The target is a SiaC family regulatory phosphoprotein domain-containing protein from Bacteroidota.

Target sequence (its residues take no prefix): MNPIKIEGTEDTPAVCLDKTIGVFEVSGRSLPEDAAGFYAPILKWLENYAADPNPKTEFTIKLEYFNTASSKLLLDLLTRLEKISNAKILWYSYEDDEDMQEAGQEFSELVEVPFELKNF

Starting antibody Fv (heavy chain H: and light chain L:, each numbered sequentially): VH: QVQLQQSGPRLVRPSQTLSLTCAISGDSITANAIRWSWIRQSPSRGLEWLGRTYYFESWRNDYAVSVKSRITVNPDTSRNQFTLQLNSVTPEDTALYYCARLTLVILFLVFDYWGQGTLVTVSS VL: QSALTQPASVSGSPGQSITISCTGTSSEVIRYDAVSWYQQHPDKAPKVLLYDVSKRASGVSSRFSGSKSGNTASLTISGLQAEDQADYHCSSKGRTVPAVFGGGTKLTVL

In silico complex, binder last:
């Protein structure tokens, strides 16, 4: 399946989804004007990936900030990982960013996938 | 249906400890995605969040900076209740105290159930 | 001073629409659209009306609606009724606390 590689901007995250090299990462800032449109190909890619996943899937979230529209799409994204055997979510936050740390914990309570809460 | 029933003394002298209890029925104090909170209300400050306790892998607490040095919120799983202790009170701690359930819904702050309120007067 | 500013009072006549505003003192006060509205009748505990800016709690009339523009959230009550006379509080996620409340708005129905 073809990888997704999206360069980040000031307001949109960088995305790398590559089954062959085993990289699954969203990083930067998520403030897209059309959050549903931005995340739609990512959600579709994950749906197709879930039909034949790698033996291990480590999905990495390295977001410095996200808005509410993005939070709803991120929940949908992370929830799709529930169907993937041996999936894990790596949630990164800065040590002094209590809001992002709490967001990671709150997502981990809503999504039935193991989380590792890590510092940058 | 979830109900929160408060109890505790209504008069406390300055420098003493304010102590209140909130008993939970219709839900478990260890319920997933729930935070058990204390909020107070006064004419001068309105509604003010004080602190919370909740279970996530272990018991956790968060406290408002304004009271952090004086406040303790403790769970009691055997009685399905939680307490507020506020040390070294002054007349400025006179307020109507509520316990409330905070429900996580996609990172939202929803206090969906409240106790009946306890008016605590701090006076000599 | 509260980090969320509400008008102290508003009034309206039965059948009218009124709007109550809730403005953060900085953009960081209203995060993740974590805005809730509570109704409080005299001698009663607050009761949640809206959450997530505009979602109605169970059993809440569609006469209550919410919106947000920039750092200002709004509660609108259409078809005003006598029983709507109450105090109204907004709440948002704070930077260092899970909840910050507005100063409250007393609605009088004339």
């Amino acid at each position: 399946m073809n990888p997704i590689k999206i360069e980040g901007t000031e307001d949109t995250p960088a995305v790398c989804l590559d089954k062959t090299i085993g990289v699954f990462e969203v990083s930067g800032r998520s403030l897209p004007e059309d959050a549903a449109g931005f995340y739609a190909p990512i959600l579709k890619w994950l749906e197709n990936y879930a039909a034949d996943p790698n033996p291990k899937t480590e999905f990495t979230i390295k977001l410095e900030y996200f808005n509410t529209a993005s939070s709803k799409l991120l929940l949908d994204l992370l929830t799709r990982l529930e169907k993937i055997s041996n999936a894990k979510i790596l949630w990164y936050s800065y040590e002094d960013d209590e809001d992002m740390q709490e967001a990671g914990q709150e997502f981990s309570e809503l999504v039935e996938v193991p989380f590792e809460l890590k510092n940058f | 249906q979830v109900q929160l029933q408060q109890s505790g003394p209504r008069l406390v002298r300055p420098s003493q400890t304010l102590s209140l209890t909130c008993a939970i029925s219709g839900d478990s104090i260890t319920a997933n995605a729930i935070r058990w909170s204390w909020i107070r209300q006064s004419p001068s400050r309105g509604l003010e969040w004080l602190g919370r306790t909740y279970y996530f892998e272990s018991w956790r607490n968060d406290y408002a900076v304004s009271v952090k040095s004086r406040i303790t919120v403790n769970p009691d799983t055997s009685r399905n209740q939680f307490t507020l202790q506020l040390n070294s009170v002054t007349p400025e701690d006179t307020a109507l105290y509520y316990c409330a359930r905070l429900t996580l819904v996609i990172l939202f702050l929803v206090f969906d159930y409240w106790g009946q309120g306890t008016l605590v007067t701090v006076s000599s | 001073q509260s980090a969320l500013t509400q008008p102290a009072s508003v009034s309206g006549s039965p059948g009218q629409s009124i709007t109550i505003s809730c403005t953060g003192t900085s953009s960081e006060v209203i995060r993740y659209d974590a805005v809730s509205w509570y109704q409080q009748h005299p001698d009663k505990a607050p009761k949640v009306l809206l959450y997530d800016v505009s979602k109605r709690a169970s059993g809440v009339s569609s006469r209550f609606s919410g919106s947000k523009s920039g750092n200002t959230a709004s509660l609108t009550i259409s078809g005003l009724q006598a029983e709507d006379q109450a105090d109204y509080h907004c709440s948002s996620k704070g930077r260092t606390v899970p909840a910050v409340f507005g100063g409250g708005t007393k609605l009088t129905v004339l």

All structures and binding outcomes here are computer predictions, not measurements.

## Variant 1: L:Asp52→Glu

L:Asp52→Glu scores below the starting design, our initial parent. The aspartate in CDR-L2 forms a salt bridge with the target's Lys72, while the variant has no reliably predicted pose. Glutamate keeps the charge but is one carbon longer, which suggests that reach matters here.

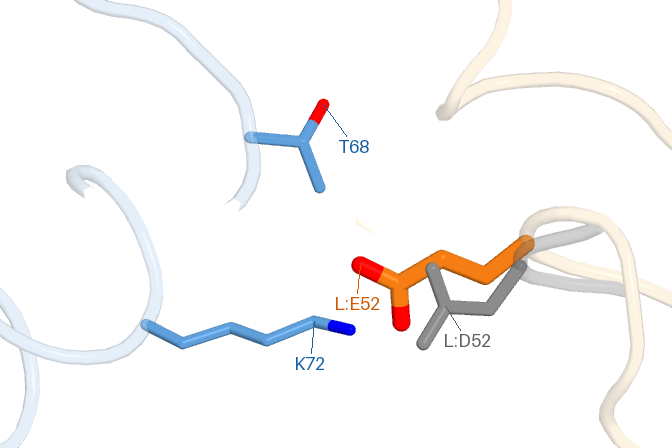
L:Asp52→Glu overlaid on the parent's pose, with the old side chain gray, the new one orange, and target residues Thr68 and Lys72 blue. These views use one predicted model apiece and draw its polar contacts as dashes; the text goes by what most predictions agree on, which may be fewer bonds.

## Variant 2: H:Arg60→Asp + L:Gly94→His

Together, H:Arg60→Asp + L:Gly94→His are predicted to bind worse. In the parent, H:Arg60 in CDR-H2 hydrogen-bonds to Gln105, and L:Gly94 in CDR-L3 grazes Asp99. The variant's placement is uncertain, and either the reversed charge or the added bulk could be responsible.

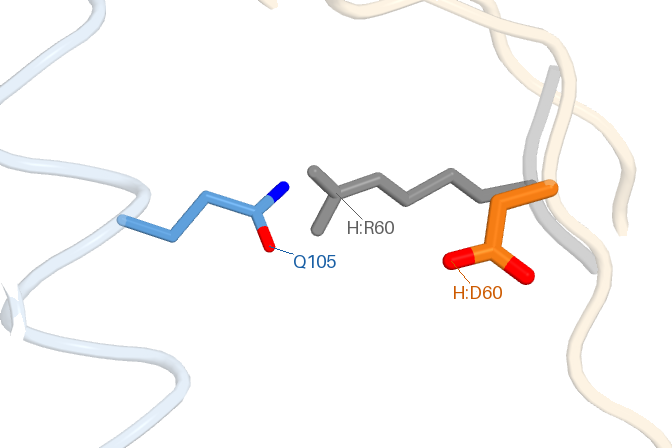
H:Arg60→Asp beside Gln105, overlaid on the parent's pose.

## Variant 3: H:Arg60→Ala

The single mutation H:Arg60→Ala also scores below the parent. Alanine's methyl group cannot hydrogen-bond to Gln105, and no dependable pose emerges. Losing arginine's long, polar side chain seems costly even without introducing a negative charge.

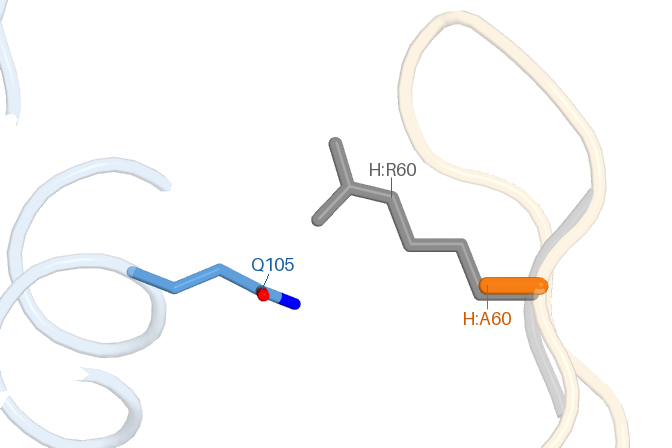
H:Arg60→Ala beside Gln105, overlaid on the parent's pose.

## Variant 4: L:Asp33→Ile

With L:Asp33→Ile, predicted binding worsens. This CDR-L1 aspartate rests against Thr68 and makes a backbone hydrogen bond to it. A branched, hydrophobic isoleucine may fit poorly there, though the variant's pose is too uncertain to tell.

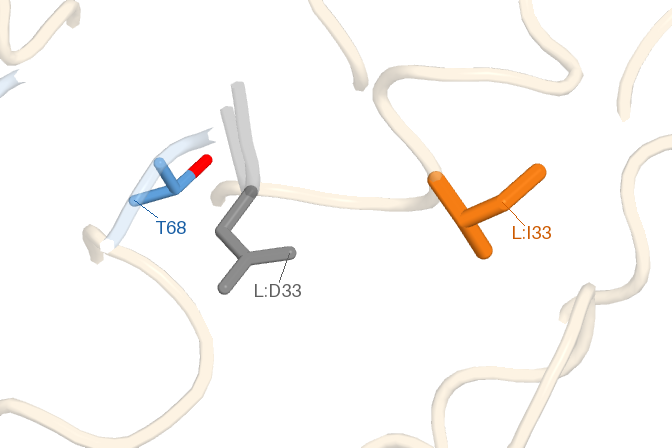
L:Asp33→Ile next to Thr68, overlaid on the parent's pose.

## Variant 5: H:Leu107→Thr

H:Leu107→Thr scores below the parent. The leucine in CDR-H3 nestles among Phe66, Ala103, Glu106 and Phe107, a largely hydrophobic patch. Threonine is shorter and more polar, so it probably fills that space less well, but its contacts cannot be assigned reliably.

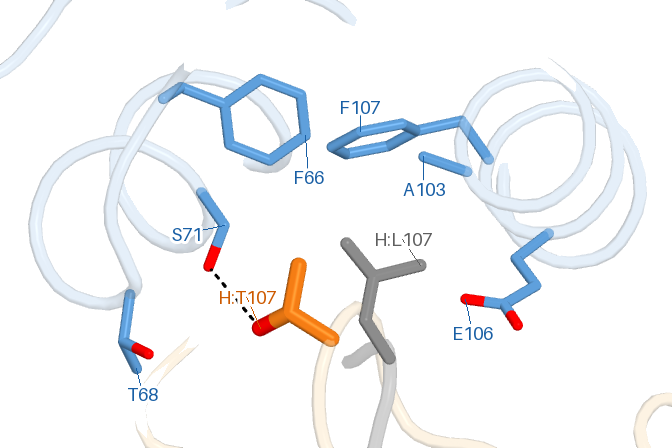
H:Leu107→Thr with Phe66, Ala103, Glu106 and Phe107.

## Variant 6: H:Asn32→Lys

H:Asn32→Lys is predicted to bind better and becomes the parent. In CDR-H1, asparagine hydrogen-bonds to the backbone of Glu109, whereas lysine lies against Glu109 and forms a salt bridge with Glu112. A long, positive side chain plausibly suits this acidic stretch. Elsewhere, H:Ile106 gains contact with Ser71, and H:Arg60 loses its bond to Gln105.

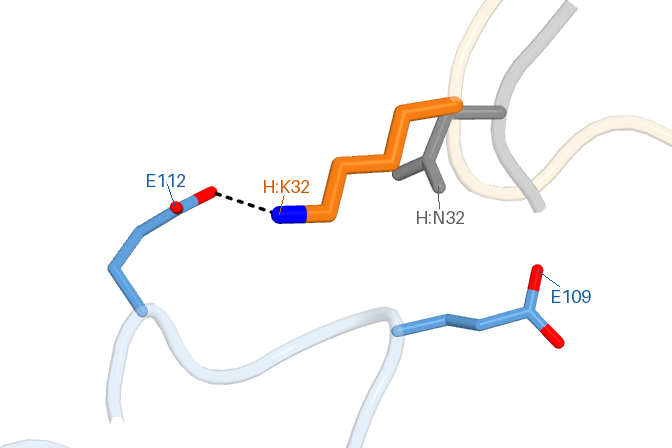
H:Asn32→Lys beside Glu109 and Glu112.

## Variant 7: H:Ile106→Tyr

H:Ile106→Tyr scores above the parent and is carried forward. At this CDR-H3 position, the parent's isoleucine touches Ser71, while tyrosine leans on Leu75, perhaps covering that hydrophobic part of the helix more fully. L:Lys55 also no longer sits near the like-charged Lys72. The improvement comes despite losing the H:Lys32 salt bridge to Glu112 and the H:Tyr54 hydrogen bond to Gln105.

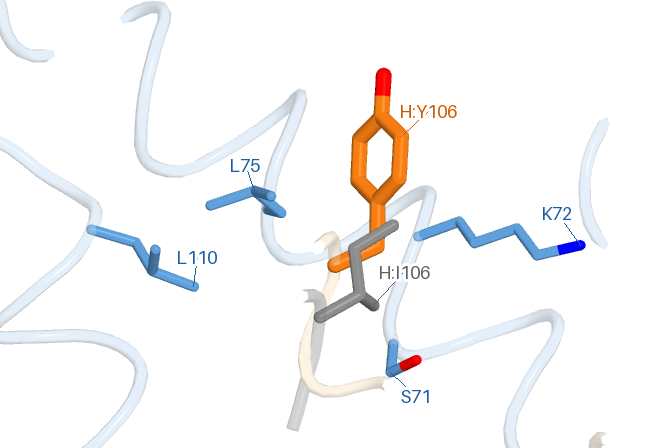
H:Ile106→Tyr with Ser71, Lys72, Leu75 and Leu110.

## Variant 8: H:Arg35→Leu

Predicted binding is far worse with H:Arg35→Leu. The arginine in CDR-H1 makes a salt bridge with Glu109 that uncharged leucine cannot replace, and the variant settles into no clear pose. That charge pair may be an anchor of the interface.

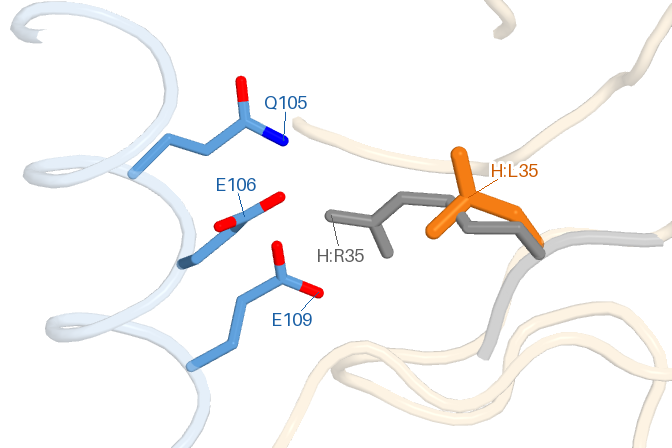
H:Arg35→Leu near Gln105, Glu106 and Glu109, overlaid on the parent's pose.

## Variant 9: H:Phe111→Val

H:Phe111→Val scores above the parent and is kept. Neither residue makes lasting contact with the target, so the effect is probably indirect, perhaps through the shape of CDR-H3. Within that loop, H:Leu107 gains contact with Ala103, while H:Phe108 lets go of Thr68 and Lys72.

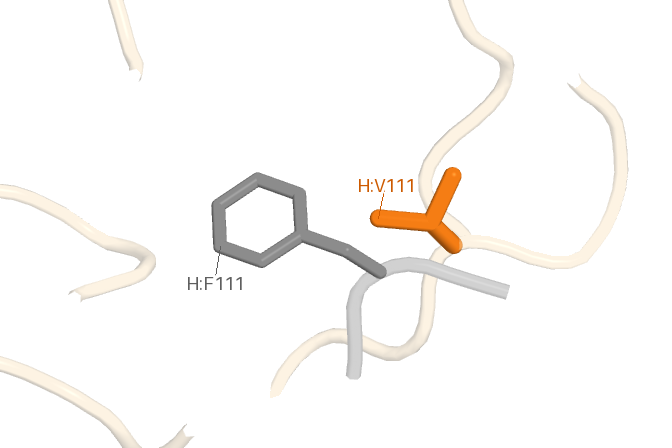
H:Phe111→Val, with no target residue near enough to show.

## Variant 10: L:Tyr32→Met

L:Tyr32→Met scores about level with the parent, which stays unchanged. The CDR-L1 tyrosine packs against and hydrogen-bonds to Tyr65, and makes a backbone hydrogen bond to Thr68. Methionine holds none of these contacts, although L:Asp33 gains packing against Thr68. The tyrosine's contacts appear dispensable, or at least replaceable.

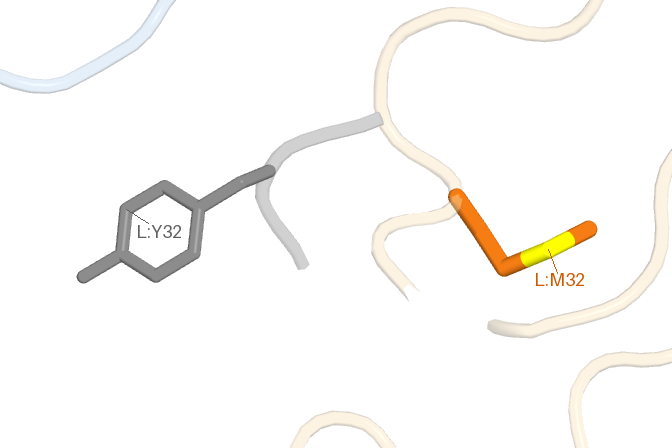
L:Tyr32→Met, with the parent overlaid on the new pose and no target residue near enough to show.

## Variant 11: H:Ala33→Asn + H:Arg35→Asn

The pair H:Ala33→Asn + H:Arg35→Asn scores far below the parent. Both original CDR-H1 residues hold Glu109, alanine through a backbone hydrogen bond and arginine through its salt bridge. The variant cannot be placed with confidence. Losing the positive charge is a likely cause, as in variant 8, but the two mutations are not tested separately.

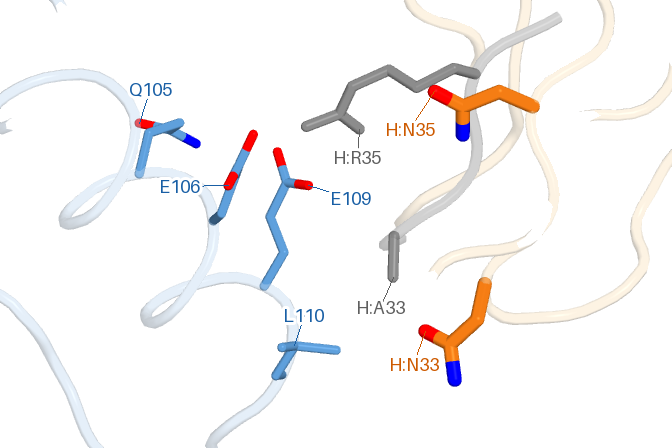
H:Ala33→Asn + H:Arg35→Asn with Gln105, Glu106, Glu109 and Leu110.

## Variant 12: H:Lys32→Ser + H:Ala33→Arg

H:Lys32→Ser + H:Ala33→Arg is predicted to bind far worse. Serine gives up lysine's glancing contacts with Ser108, Glu109 and Glu112. Arginine bonds to the backbone of Glu109, already alanine's partner, and touches Leu110, but the antibody's pose shifts. The loop may not accommodate that bulk, though either mutation could be at fault.

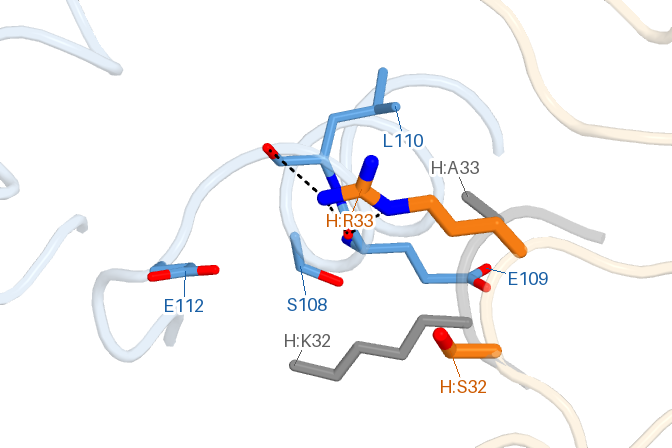
H:Lys32→Ser + H:Ala33→Arg with Ser108, Glu109, Leu110 and Glu112.

## Variant 13: H:Arg35→His

H:Arg35→His scores below the parent. Histidine, shorter and mostly neutral, reduces the Glu109 salt bridge to a hydrogen bond. H:Leu104 gains packing, but H:Ala33 loses its bond to Glu109 and H:Arg52 its salt bridge with Glu102. Retaining a polar link may explain why histidine costs less than leucine.

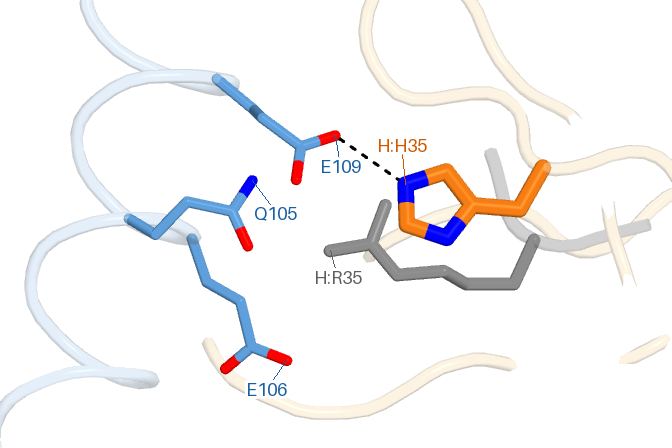
H:Arg35→His near Gln105, Glu106 and Glu109.

## Variant 14: H:Tyr54→Val + L:Asp52→Trp

Combining H:Tyr54→Val + L:Asp52→Trp makes predicted binding far worse. In CDR-H2, valine loses tyrosine's faint contact with Gln105. Tryptophan lies against Thr68 and Lys72 but cannot reproduce aspartate's salt bridge to Lys72, and the bridge from H:Arg52 to Glu102 also disappears. Packing seems a poor trade for these charge pairs, although neither mutation can be blamed alone.

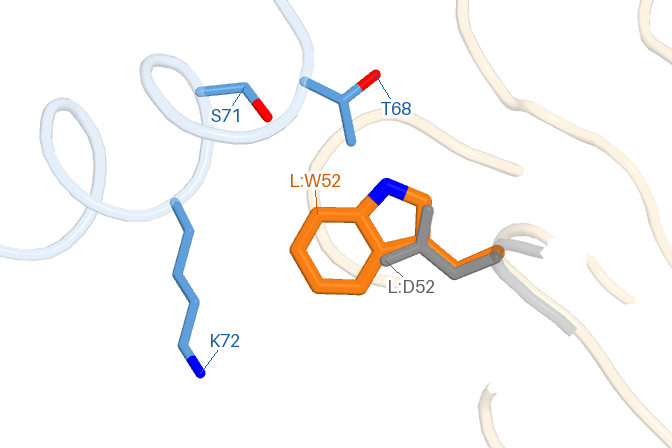
L:Asp52→Trp near Thr68, Ser71 and Lys72, with the parent overlaid on the new pose.

## Variant 15: L:Ile30→Glu + L:Tyr32→Met

L:Ile30→Glu + L:Tyr32→Met scores above the parent, and both mutations are kept. Methionine again drops the contacts with Tyr65 and Thr68, while neither L:Ile30 nor L:Glu30, also in CDR-L1, consistently touches the target. Elsewhere, H:Leu104 gains packing against Leu110, and L:Asp33 against Thr68. Since methionine alone makes little difference, glutamate probably supplies the benefit, by itself or in combination. The contacts do not show how.

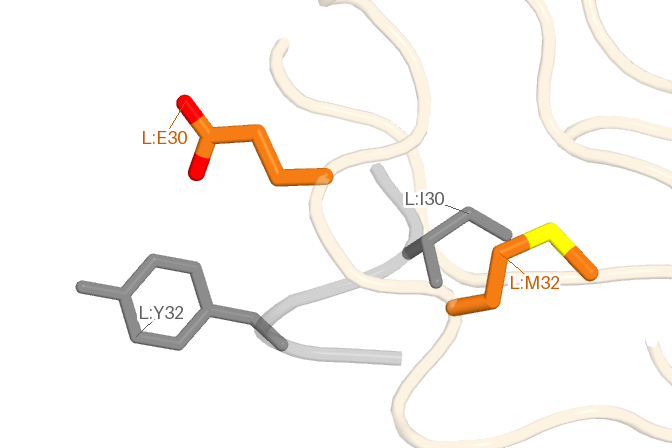
L:Ile30→Glu + L:Tyr32→Met, with the parent overlaid on the new pose and no target residue near enough to show.

## Variant 16: H:Tyr54→Asn + H:Leu107→Pro

With H:Tyr54→Asn + H:Leu107→Pro, the design scores far below the parent. The parent's tyrosine hydrogen-bonds to Gln105, which asparagine only brushes. Proline touches Thr68 in place of leucine's broad contact with Phe66, Ser71, Ala103, Glu106 and Phe107, and neighboring H:Tyr106 leaves Lys72 and Leu75 for Ser71 and Glu106. Proline may both vacate the hydrophobic patch and reshape the loop, though the lost hydrogen bond could contribute too.

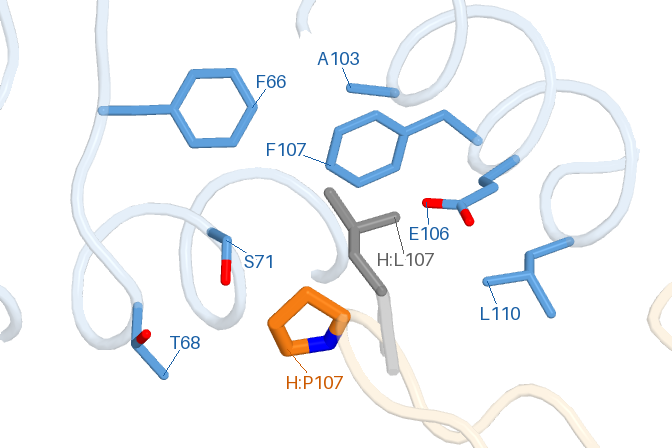
H:Leu107→Pro with Phe66, Thr68, Ser71, Ala103, Glu106 and Phe107.

## What the predictions favor

The best design is variant 15, carrying H:Asn32→Lys + H:Ile106→Tyr + H:Phe111→Val + L:Ile30→Glu + L:Tyr32→Met. It is predicted to bind far better than the start, with a confidently modelled interface.

Its sequence: VH: QVQLQQSGPRLVRPSQTLSLTCAISGDSITAKAIRWSWIRQSPSRGLEWLGRTYYFESWRNDYAVSVKSRITVNPDTSRNQFTLQLNSVTPEDTALYYCARLTLVYLFLVVDYWGQGTLVTVSS VL: QSALTQPASVSGSPGQSITISCTGTSSEVERMDAVSWYQQHPDKAPKVLLYDVSKRASGVSSRFSGSKSGNTASLTISGLQAEDQADYHCSSKGRTVPAVFGGGTKLTVL

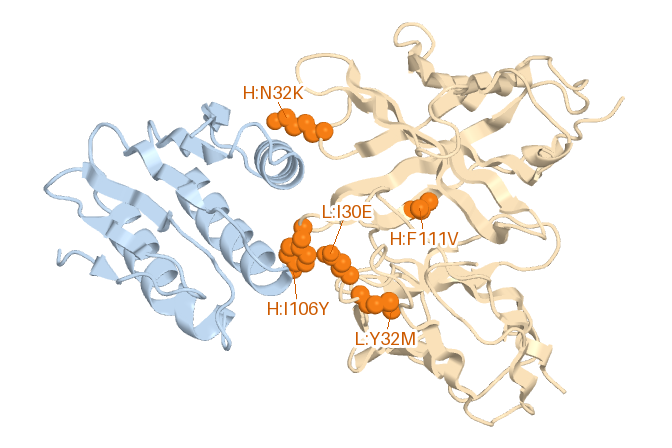
The final complex, with the target pale blue, the antibody pale orange, and side chains that differ from the start as orange spheres.

The predictions favor hydrophobic packing by CDR-H3, supported by matched charges. H:Leu107 covers the patch around Phe66 and Phe107, aromatic H:Tyr106 lies against Lys72 and Leu75, and H:Leu104 meets Glu106 and Leu110. Positive H:Arg35 and H:Arg52 pair with Glu109 and Glu102, while the short, negative L:Asp52 pairs with Lys72.

Hydrogen bonds complete the interface: H:Tyr54 and H:Arg60 to Gln105, L:Asp33 to Thr68, and the backbone of small H:Ala33 to Glu109. H:Lys32, H:Val111 and L:Glu30 (alongside L:Met32) are also favored, despite making little or no direct contact in the best design.

The changes to avoid are removing the charge of H:Arg35, shortening H:Arg60, enlarging L:Asp52, making L:Asp33 hydrophobic, and replacing H:Leu107 with a small polar residue. Proline in place of H:Leu107 and bulk in place of H:Ala33 also look unfavorable, though both are tested only alongside other mutations.